# Fitting an antibody to the side of a helical bundle

The surface covered by this antibody Fv lay mostly along one helix of a four helix bundle protein from a Dehalococcoidia bacterium. Glutamates and a lysine stood among small and hydrophobic residues, with a neighboring helix forming one edge.

Target sequence: MEARESLLREFSGLHNTYSRASERMLVLQATAIEGLRKIGTGCLTEEARAEFISLEKEIGAALSRMRAICEALH

Starting design: VH: EVQLVESGGGLVQPGGSLRLSCVASGFTISDYGMNWVRQAPGKGLEWLSYISNLFGSMYYADSVKGRFTISRDNAKNSMYLQMNSLRAEDTAVYYCVREGQYADSDYGIFERPSWGQGTLVTVSS VL: DIVMTQSPLSLPVTPGEPASISCRSSQSLLSRGNNKLDWYLQKPGQSPQLLIYLASNRASGVPDRFSGSGSGTDFTLKISRVEAEDVGVYYCMQSLVLLTFGQGTRLEIK

Here is the predicted structure of the unmutated complex.
């Protein structure tokens, strides 16, 4: 079991990662919605689609580790 | 210990179907993105499909899109590849691959990718 | 799609000599301080095994004669002194957007 202080620092860092990635995801979602409305058969640009995939991975990883840290501190 | 065990390979005729399974142990499969990768005899590695951990989003290589379906059963800690309309060029060893996890924060989290040992699919008359 | 290009595709080496393999991606693999580039070795008759992760980190049990370097779009795997057991096919793989492999570099003893 890791030291409590180390786990709390990790949790705080994960929360920062989660917050930044989630905020960026919301921007990409808004961009996708605008593209659909404008084109009628909207697609994200290849770059935006790649970023969607990357952000989903980061958010999921952060949430999974935060959950694990909560279990360890219990 | 992290383990991935593929099964369900075998001999099948062209046009047939086969379902591959990947059973995970030592980790919760829904916490990770999961991939299928294949290697035809004497050829390189080819990515086929991915299912994401957060939304369960599914992605496919053009070579298998419309014929193969990735799925996940969290209760059984397992991933599957349903392969339909099989062709001779689908003959390969099929691997399940757990995505590595990397955080971009200063404290960093790293879990390296994990590979199963593979299951052979032979598509032949 | 991110295209990964390896060179050379065939690499005959004399035992004890250094070897170098290049991998180039069509897009930068740098994401938030990490290059999402791994190197694999597939020895004859075996499954691929991880050598290097995140461009420069040796996987557990990999000898220190293997080293990875590079950032962004250009990456290099170096073997300081090739041994007979190093024979096989080397693949670079990007994991930034799905997975894409290089064509493979076949290392042989001449």
């Amino acid at each position: 079991m890791e030291a409590r202080e180390s786990l709390l620092r990790e949790f705080s860092g994960l929360h920062n990662t989660y917050s930044r990635a989630s905020e960026r995801m919301l921007v990409l979602q808004a961009t996708a919605i605008e593209g659909l409305r404008k084109i009628g058969t909207g697609c994200l640009t290849e770059e935006a689609r790649a970023e969607f995939i990357s952000l989903e991975k980061e958010i999921g990883a952060a949430l999974s580790r935060m959950r694990a840290i909560c279990e360890a501190l219990h | 210990e992290v383990q991935l065990v593929e099964s369900g390979g075998g001999l099948v005729q062209p046009g047939g179907s086969l379902r591959l399974s990947c059973v995970a142990s030592g980790f919760t499969i829904s916490d990770y993105g999961m991939n299928w990768v294949r290697q035809a005899p004497g050829k390189g590695l080819e990515w086929l499909s991915y299912i994401s951990n957060l939304f369960g989003s599914m992605y496919y290589a053009d070579s298998v899109k419309g014929r193969f379906t990735i799925s996940r059963d969290n209760a059984k800690n397992s991933m599957y590849l349903q392969m339909n309309s099989l062709r001779a060029e689908d003959t390969a060893v099929y691997y399940c691959v757990r995505e590595g996890q990397y955080a971009d924060s200063d404290y960093g989290i790293f879990e390296r990718p994990s590979w199963g040992q593979g299951t052979l699919v032979t598509v032949s008359s | 799609d991110i295209v990964m290009t390896q060179s050379p595709l065939s690499l005959p080496v004399t035992p004890g000599e250094p070897a170098s393999i290049s991998c180039r991606s069509s897009q930068s693999l740098l994401s938030r301080g990490n290059n999402k580039l791994d190197w694999y070795l597939q020895k004859p008759g075996q499954s691929p095994q991880l050598l290097i992760y995140l461009a420069s980190n040796r996987a557990s049990g990999v000898p220190d004669r293997f080293s990875g370097s590079g950032s962004g779009t250009d990456f290099t795997l170096k073997i300081s002194r090739v041994e007979a057991e190093d024979v096989g096919v080397y693949y670079c793989m990007q994991s930034l957007v799905l997975l894409t492999f290089g064509q493979g570099t076949r290392l042989e003893i001449k």

All structures and binding changes here came from computational prediction, with nothing measured in the lab. Binder residues carry a VH or VL prefix, and unprefixed residues belong to the target. Numbering runs sequentially along each chain rather than following an antibody scheme.

Initially, VH S52 and VH S57 hydrogen-bonded to E56, while VH E99 formed a salt bridge with K57. This design served as the current lead until a variant bettered it, and each variant was built from and compared with the lead of the moment.

## Polar contacts along the main helix

VH D31I with VH L54M was predicted to impair binding. The aspartate had paired with R67, and the leucine had rested against E56 and I59. Isoleucine cannot form a salt bridge, a plausible cost, but the variant could not be placed reliably on the target.

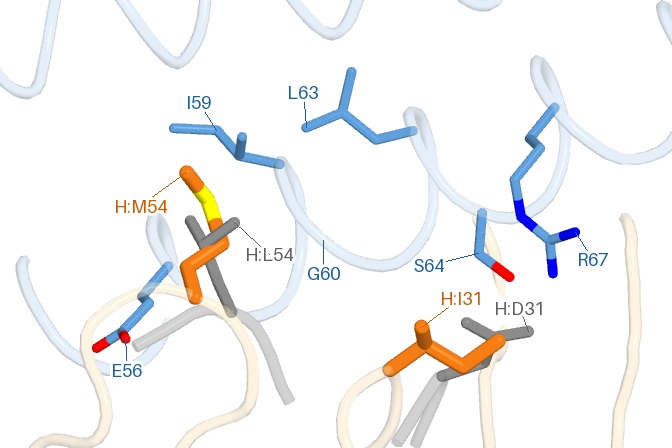
VH L54M and VH D31I near E56, I59, S64 and R67, with old side chains gray, new ones orange and target residues blue. Throughout, dashed lines are the polar contacts of just the one model drawn; only those that persist from model to model count as bonds in the text.

Pairing VH Y59M with VL S31A was computed to be unfavorable. The tyrosine had lain against I53, whereas the serine only grazed S54. Losing the ring may have mattered, though the modelled complex was too uncertain to tell.

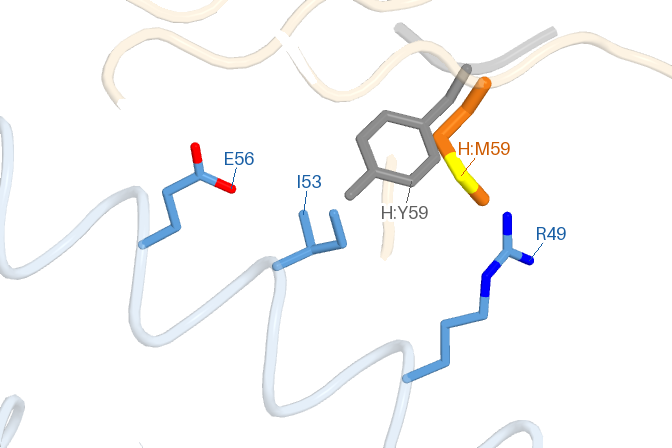
VH Y59M beside R49, I53 and E56.

VH S105E and VL R32N left predicted binding about the same. VH E105 found no stable partner, and VL N32 replaced a salt bridge to E58 with a hydrogen bond, suggesting that this charge pair was dispensable.

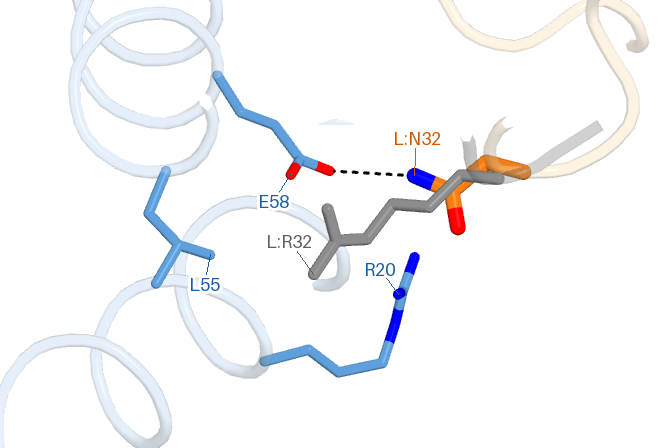
VL R32N near R20, L55 and E58.

The combination of VH S57V and VL S31G was computed to be roughly neutral. Valine gave up the serine's hydrogen bond to E56, and glycine lost a faint contact with S54. Neither interaction appeared essential.

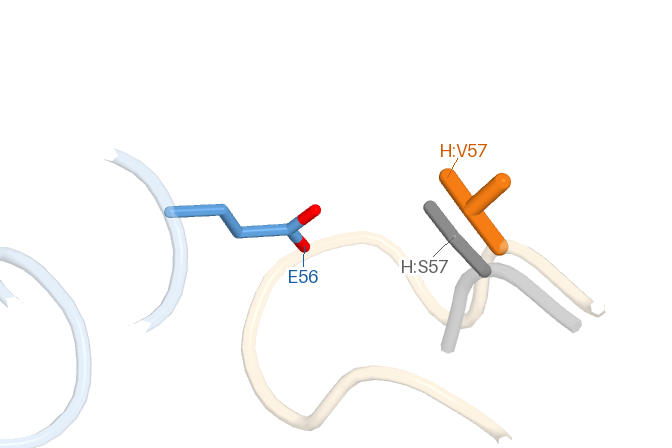
VH S57V next to E56.

## The neighboring helix and the rim around K57

With VH Y32F and VH Y107V, the antibody was predicted to bind more tightly, and this variant became the current lead. Neither new residue held a steady contact, although VH Y107 had covered E10, G13 and L14. Elsewhere, VH Y50 settled against K57 and VH F110 against R65, so the benefit may have been indirect.

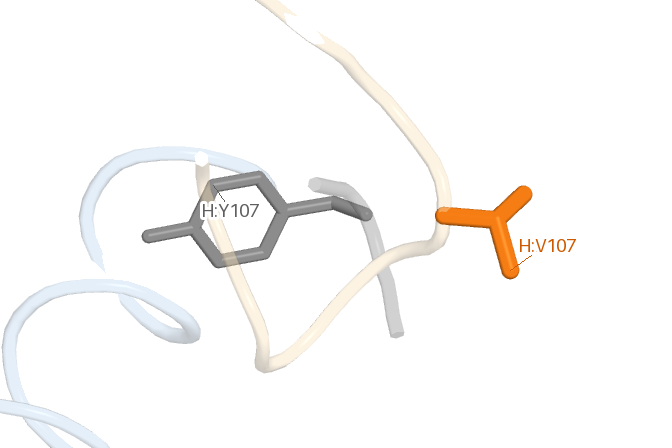
VH Y107V, with the old binder overlaid on the new pose and no target residue close enough to draw.

VH N53D plus VL V97T made little difference to predicted binding. The aspartate lost the asparagine's hydrogen bond to the G60 backbone, while the threonine stayed against A50 and added a backbone hydrogen bond to K57. Loss and gain may have cancelled.

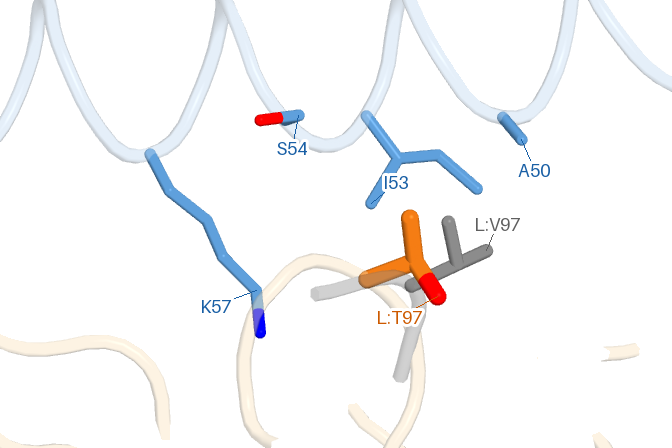
VL V97T among A50, I53, S54 and K57.

Together, VH Y59F, VL S95Y and VL L96Y were computed to be unfavorable. Phenylalanine kept I53 but lost R49, and the new tyrosines added bulk with little new contact. VH S52 and VH S57 also loosened their hold on E56, which may have contributed.

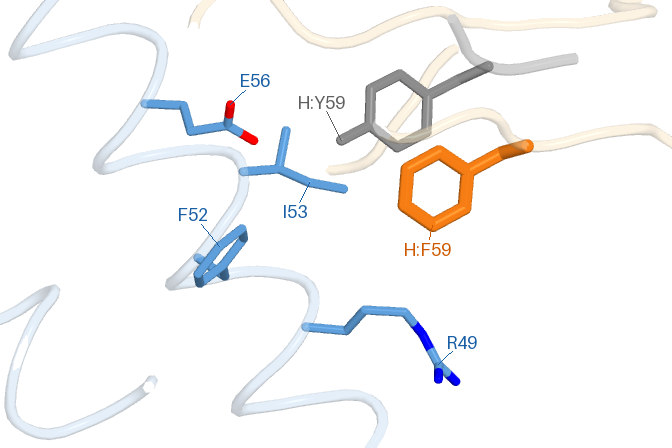
VH Y59F with R49, F52, I53 and E56.

VH N53S with VL V97T was predicted to improve binding, and both changes entered the current lead. Serine only brushed G60, threonine again made its backbone hydrogen bond to K57, and VH F55 reached M25. The earlier VH N53D variant differed only at VH position 53, so serine suited that spot better than aspartate, perhaps by keeping extra negative charge away from the helix.

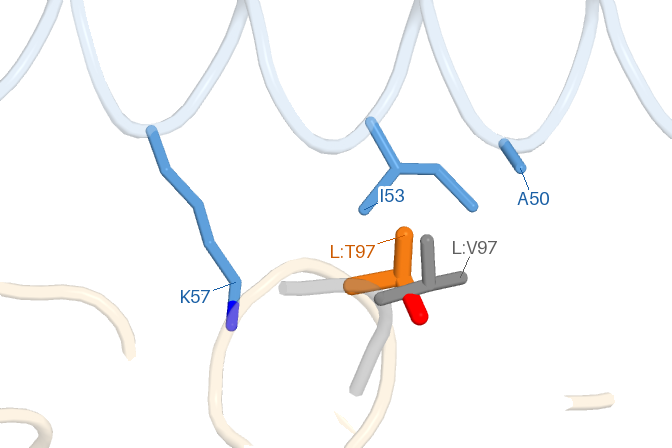
VL V97T beside A50, I53 and K57.

## The heavy-chain loops, from E56 to L14

The variant carrying VH S52R and VH F55N was predicted to bind far more weakly. The serine's hydrogen bond to E56 vanished, as did the ring's packing against M25, F52 and E56. The antibody shifted, and a new salt bridge from the arginine to E58 apparently could not compensate.

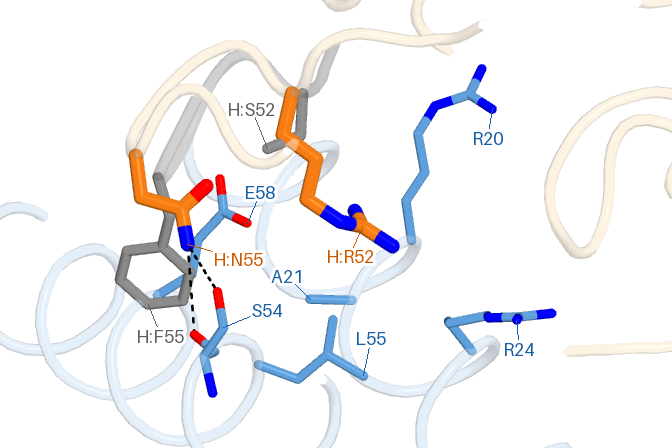
VH S52R and VH F55N near S54, L55 and E58, with the old binder overlaid on the new pose.

VH F55W, VH A103V and VH I109V were computed to be favorable and were carried into the current lead. Tryptophan kept the phenylalanine's partners and added a backbone hydrogen bond to E56. VH V103 nestled against L14, T17 and A61, where alanine had made no lasting contact, while VH V109 stayed clear. Fuller hydrophobic packing is a likely explanation, though no change was tested alone.

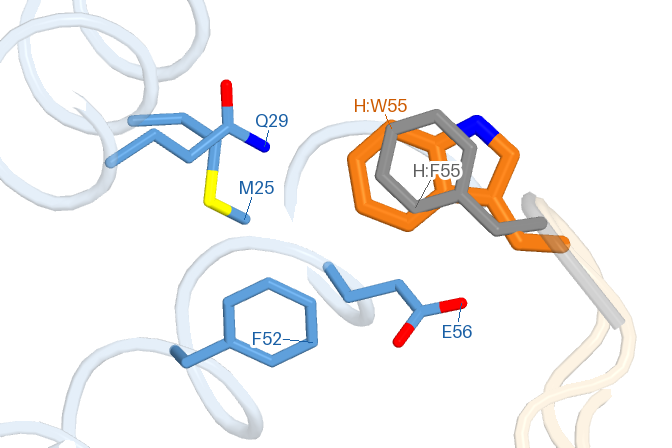
VH F55W with M25, Q29, F52 and E56.

Introducing VH L54M and VH Y102H was predicted to impair binding. Methionine kept I59 but traded E56 for L63, and histidine lost a marginal contact with A61. VH W55 also came away from F52, suggesting that the leucine had helped seat its loop.

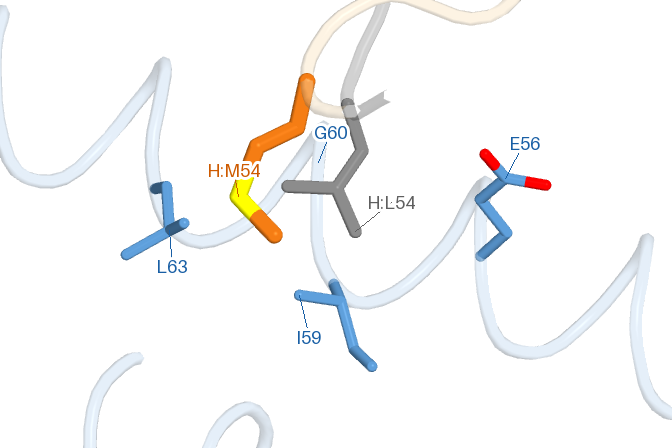
VH L54M near E56, I59, G60 and L63.

VH S52H, VH L54I and VH V107P were computed to be strongly unfavorable. Histidine hydrogen-bonded to the E56 backbone, isoleucine left E56 and I59 for L63, and proline lost the contacts that valine had by then made with G13 and L14. VH W55 lost its backbone hydrogen bond too, so both loops seemed disturbed.

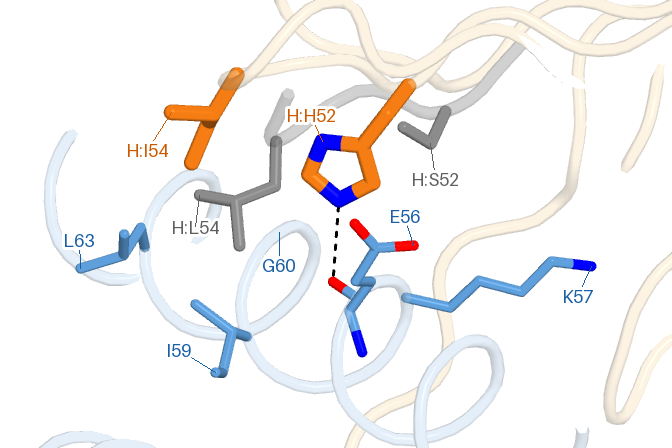
VH L54I and VH S52H around E56, I59 and L63.

## Charged and aromatic contacts across the site

Predicted binding was essentially unchanged by VH F110H with VL R32F. Histidine gave up packing against E10, L14 and R65. Meanwhile, VL F32 removed a positive charge from beside R20 and spread across T17, R20, A21, L55 and E58, possibly offsetting that loss.

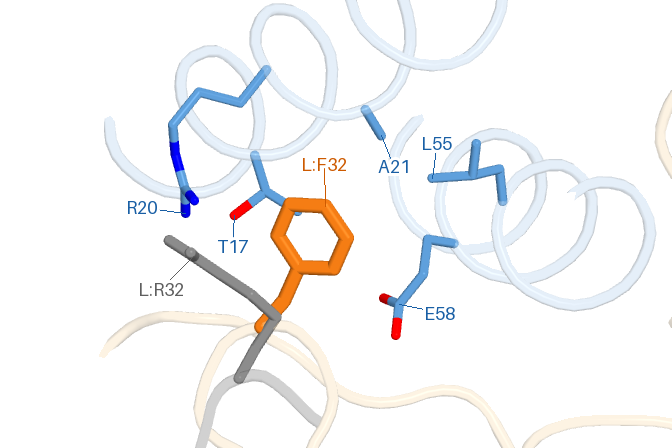
VL R32F among T17, R20, A21, L55 and E58.

A variant with VH S53T, VH E99F and VL L98T was predicted to bind much more weakly. VH T53 skimmed G60 as serine had, but phenylalanine erased the salt bridge to K57, and VL T98 scarcely reached I53. Depriving the lysine of its charge partner was probably costly, as may have been the thinner hydrophobic cover.

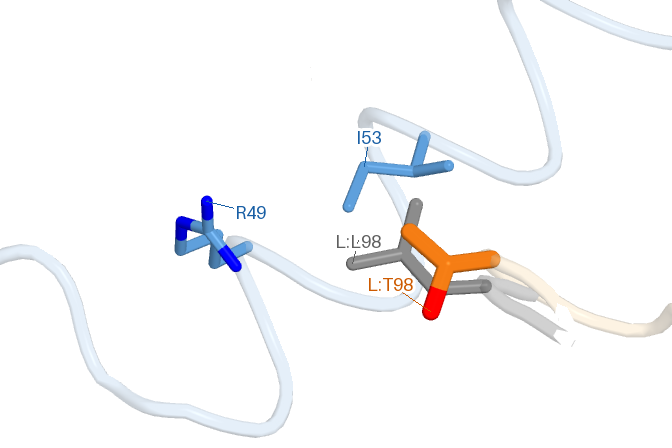
VL L98T near R49 and I53.

VH S52K together with VH Y59E was predicted to impair binding severely. The serine had bonded to E56, and the tyrosine had lain across R49 and I53. The new charges might look complementary to E56 and R49, but no dependable pose emerged to explain the result.

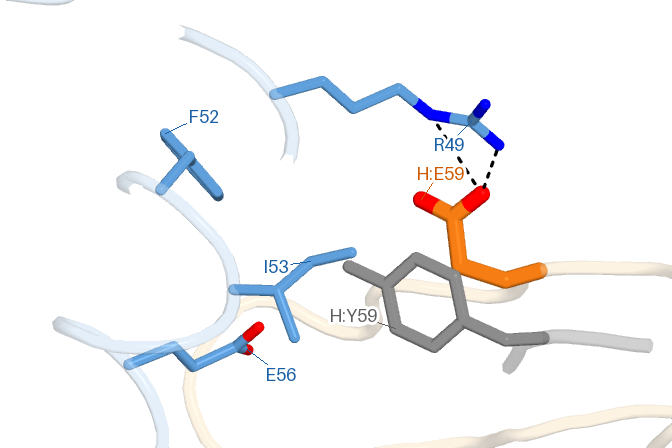
VH Y59E beside R49, F52, I53 and E56.

Combining VH Y50G and VH V103L was computed to be highly unfavorable. Glycine removed the ring resting against K57, while leucine kept L14 and A61 but exchanged T17 for A62. VH D104 also lost its hydrogen bond to T17. A gap beside the lysine, excess bulk between the helices, or both could have been responsible.

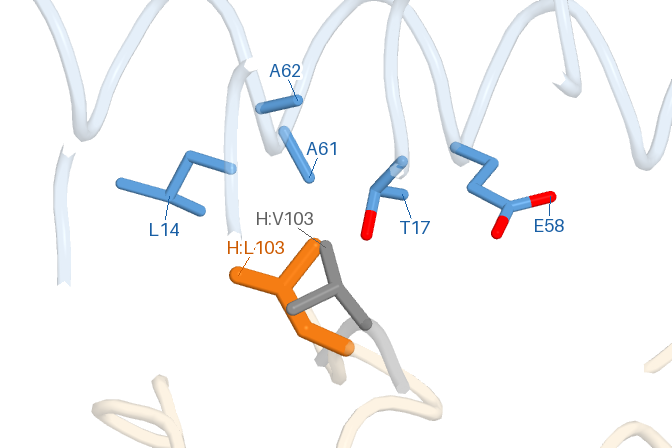
VH V103L among L14, T17, A61 and A62.

With VH Q101K and VH F110V, the antibody was predicted to bind more weakly. Lysine retained A61 and gained a hydrogen bond to S64, but VH D31 lost its own hold on S64. Valine reached none of the ring's partners, E10, L14 and R65, and these losses seemingly outweighed the new bond.

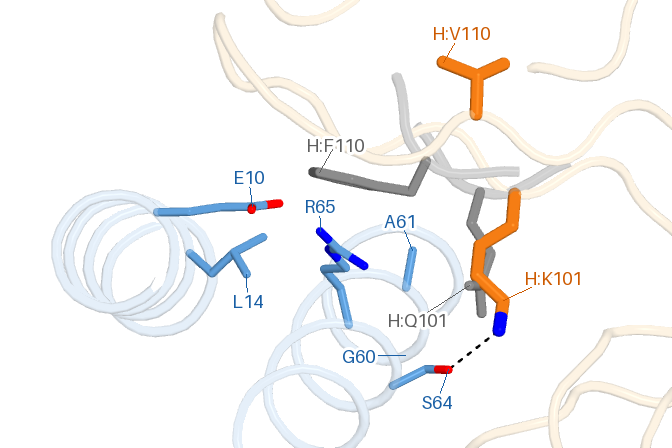
VH Q101K and VH F110V near E10, L14, A61, S64 and R65.

VH S52F plus VL L96F was predicted to impair binding greatly. VH F52 pressed against E56 and G60 without the serine's hydrogen bond, and VH L54 lost contact with E56. VL F96 gained packing against S54, apparently too little to offset crowding in the heavy-chain loop.

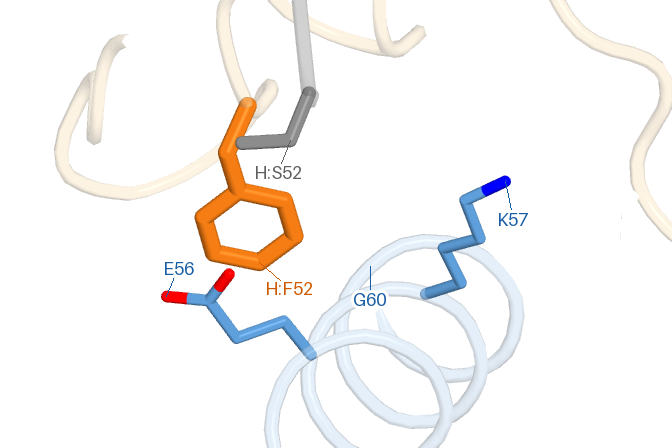
VH S52F beside E56, K57 and G60.

## The whole interface

The best design combined VH Y32F, VH N53S, VH F55W, VH A103V, VH Y107V, VH I109V and VL V97T. It was predicted to bind far more tightly than the starting antibody, with moderate confidence in the modelled interface.

Final design: VH: EVQLVESGGGLVQPGGSLRLSCVASGFTISDFGMNWVRQAPGKGLEWLSYISSLWGSMYYADSVKGRFTISRDNAKNSMYLQMNSLRAEDTAVYYCVREGQYVDSDVGVFERPSWGQGTLVTVSS VL: DIVMTQSPLSLPVTPGEPASISCRSSQSLLSRGNNKLDWYLQKPGQSPQLLIYLASNRASGVPDRFSGSGSGTDFTLKISRVEAEDVGVYYCMQSLTLLTFGQGTRLEIK

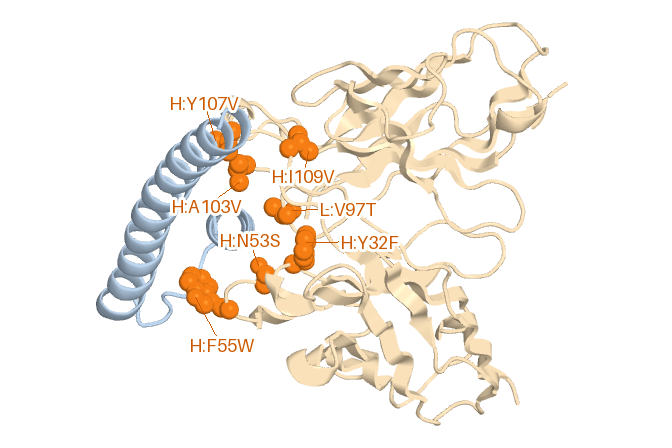
The final complex, with the target pale blue, the binder pale orange and side chains that differ from the start as orange spheres.

Around E56, the predictions favored a small hydrogen-bonding residue at VH 52, leucine at VH 54 against I59, and a large aromatic at VH 55 reaching M25 and F52. Around K57, they favored an acid at VH 99, a ring at VH 50 and backbone hydrogen bonds from VL S95 and VL T97. VH Y59 and VL L98 covered I53, while a compact hydrophobic residue at VH 103 spanned L14 and A61. VH 57 and VL 32 appeared more tolerant.

The clearest thing to avoid was bulk at VH 52, where every larger residue came with a steep predicted loss. Variants that replaced VH L54 or VH Y59, or stripped away the side chains around K57, were also disfavored. Because changes always came in groups, these preferences remain inferences from the predictions.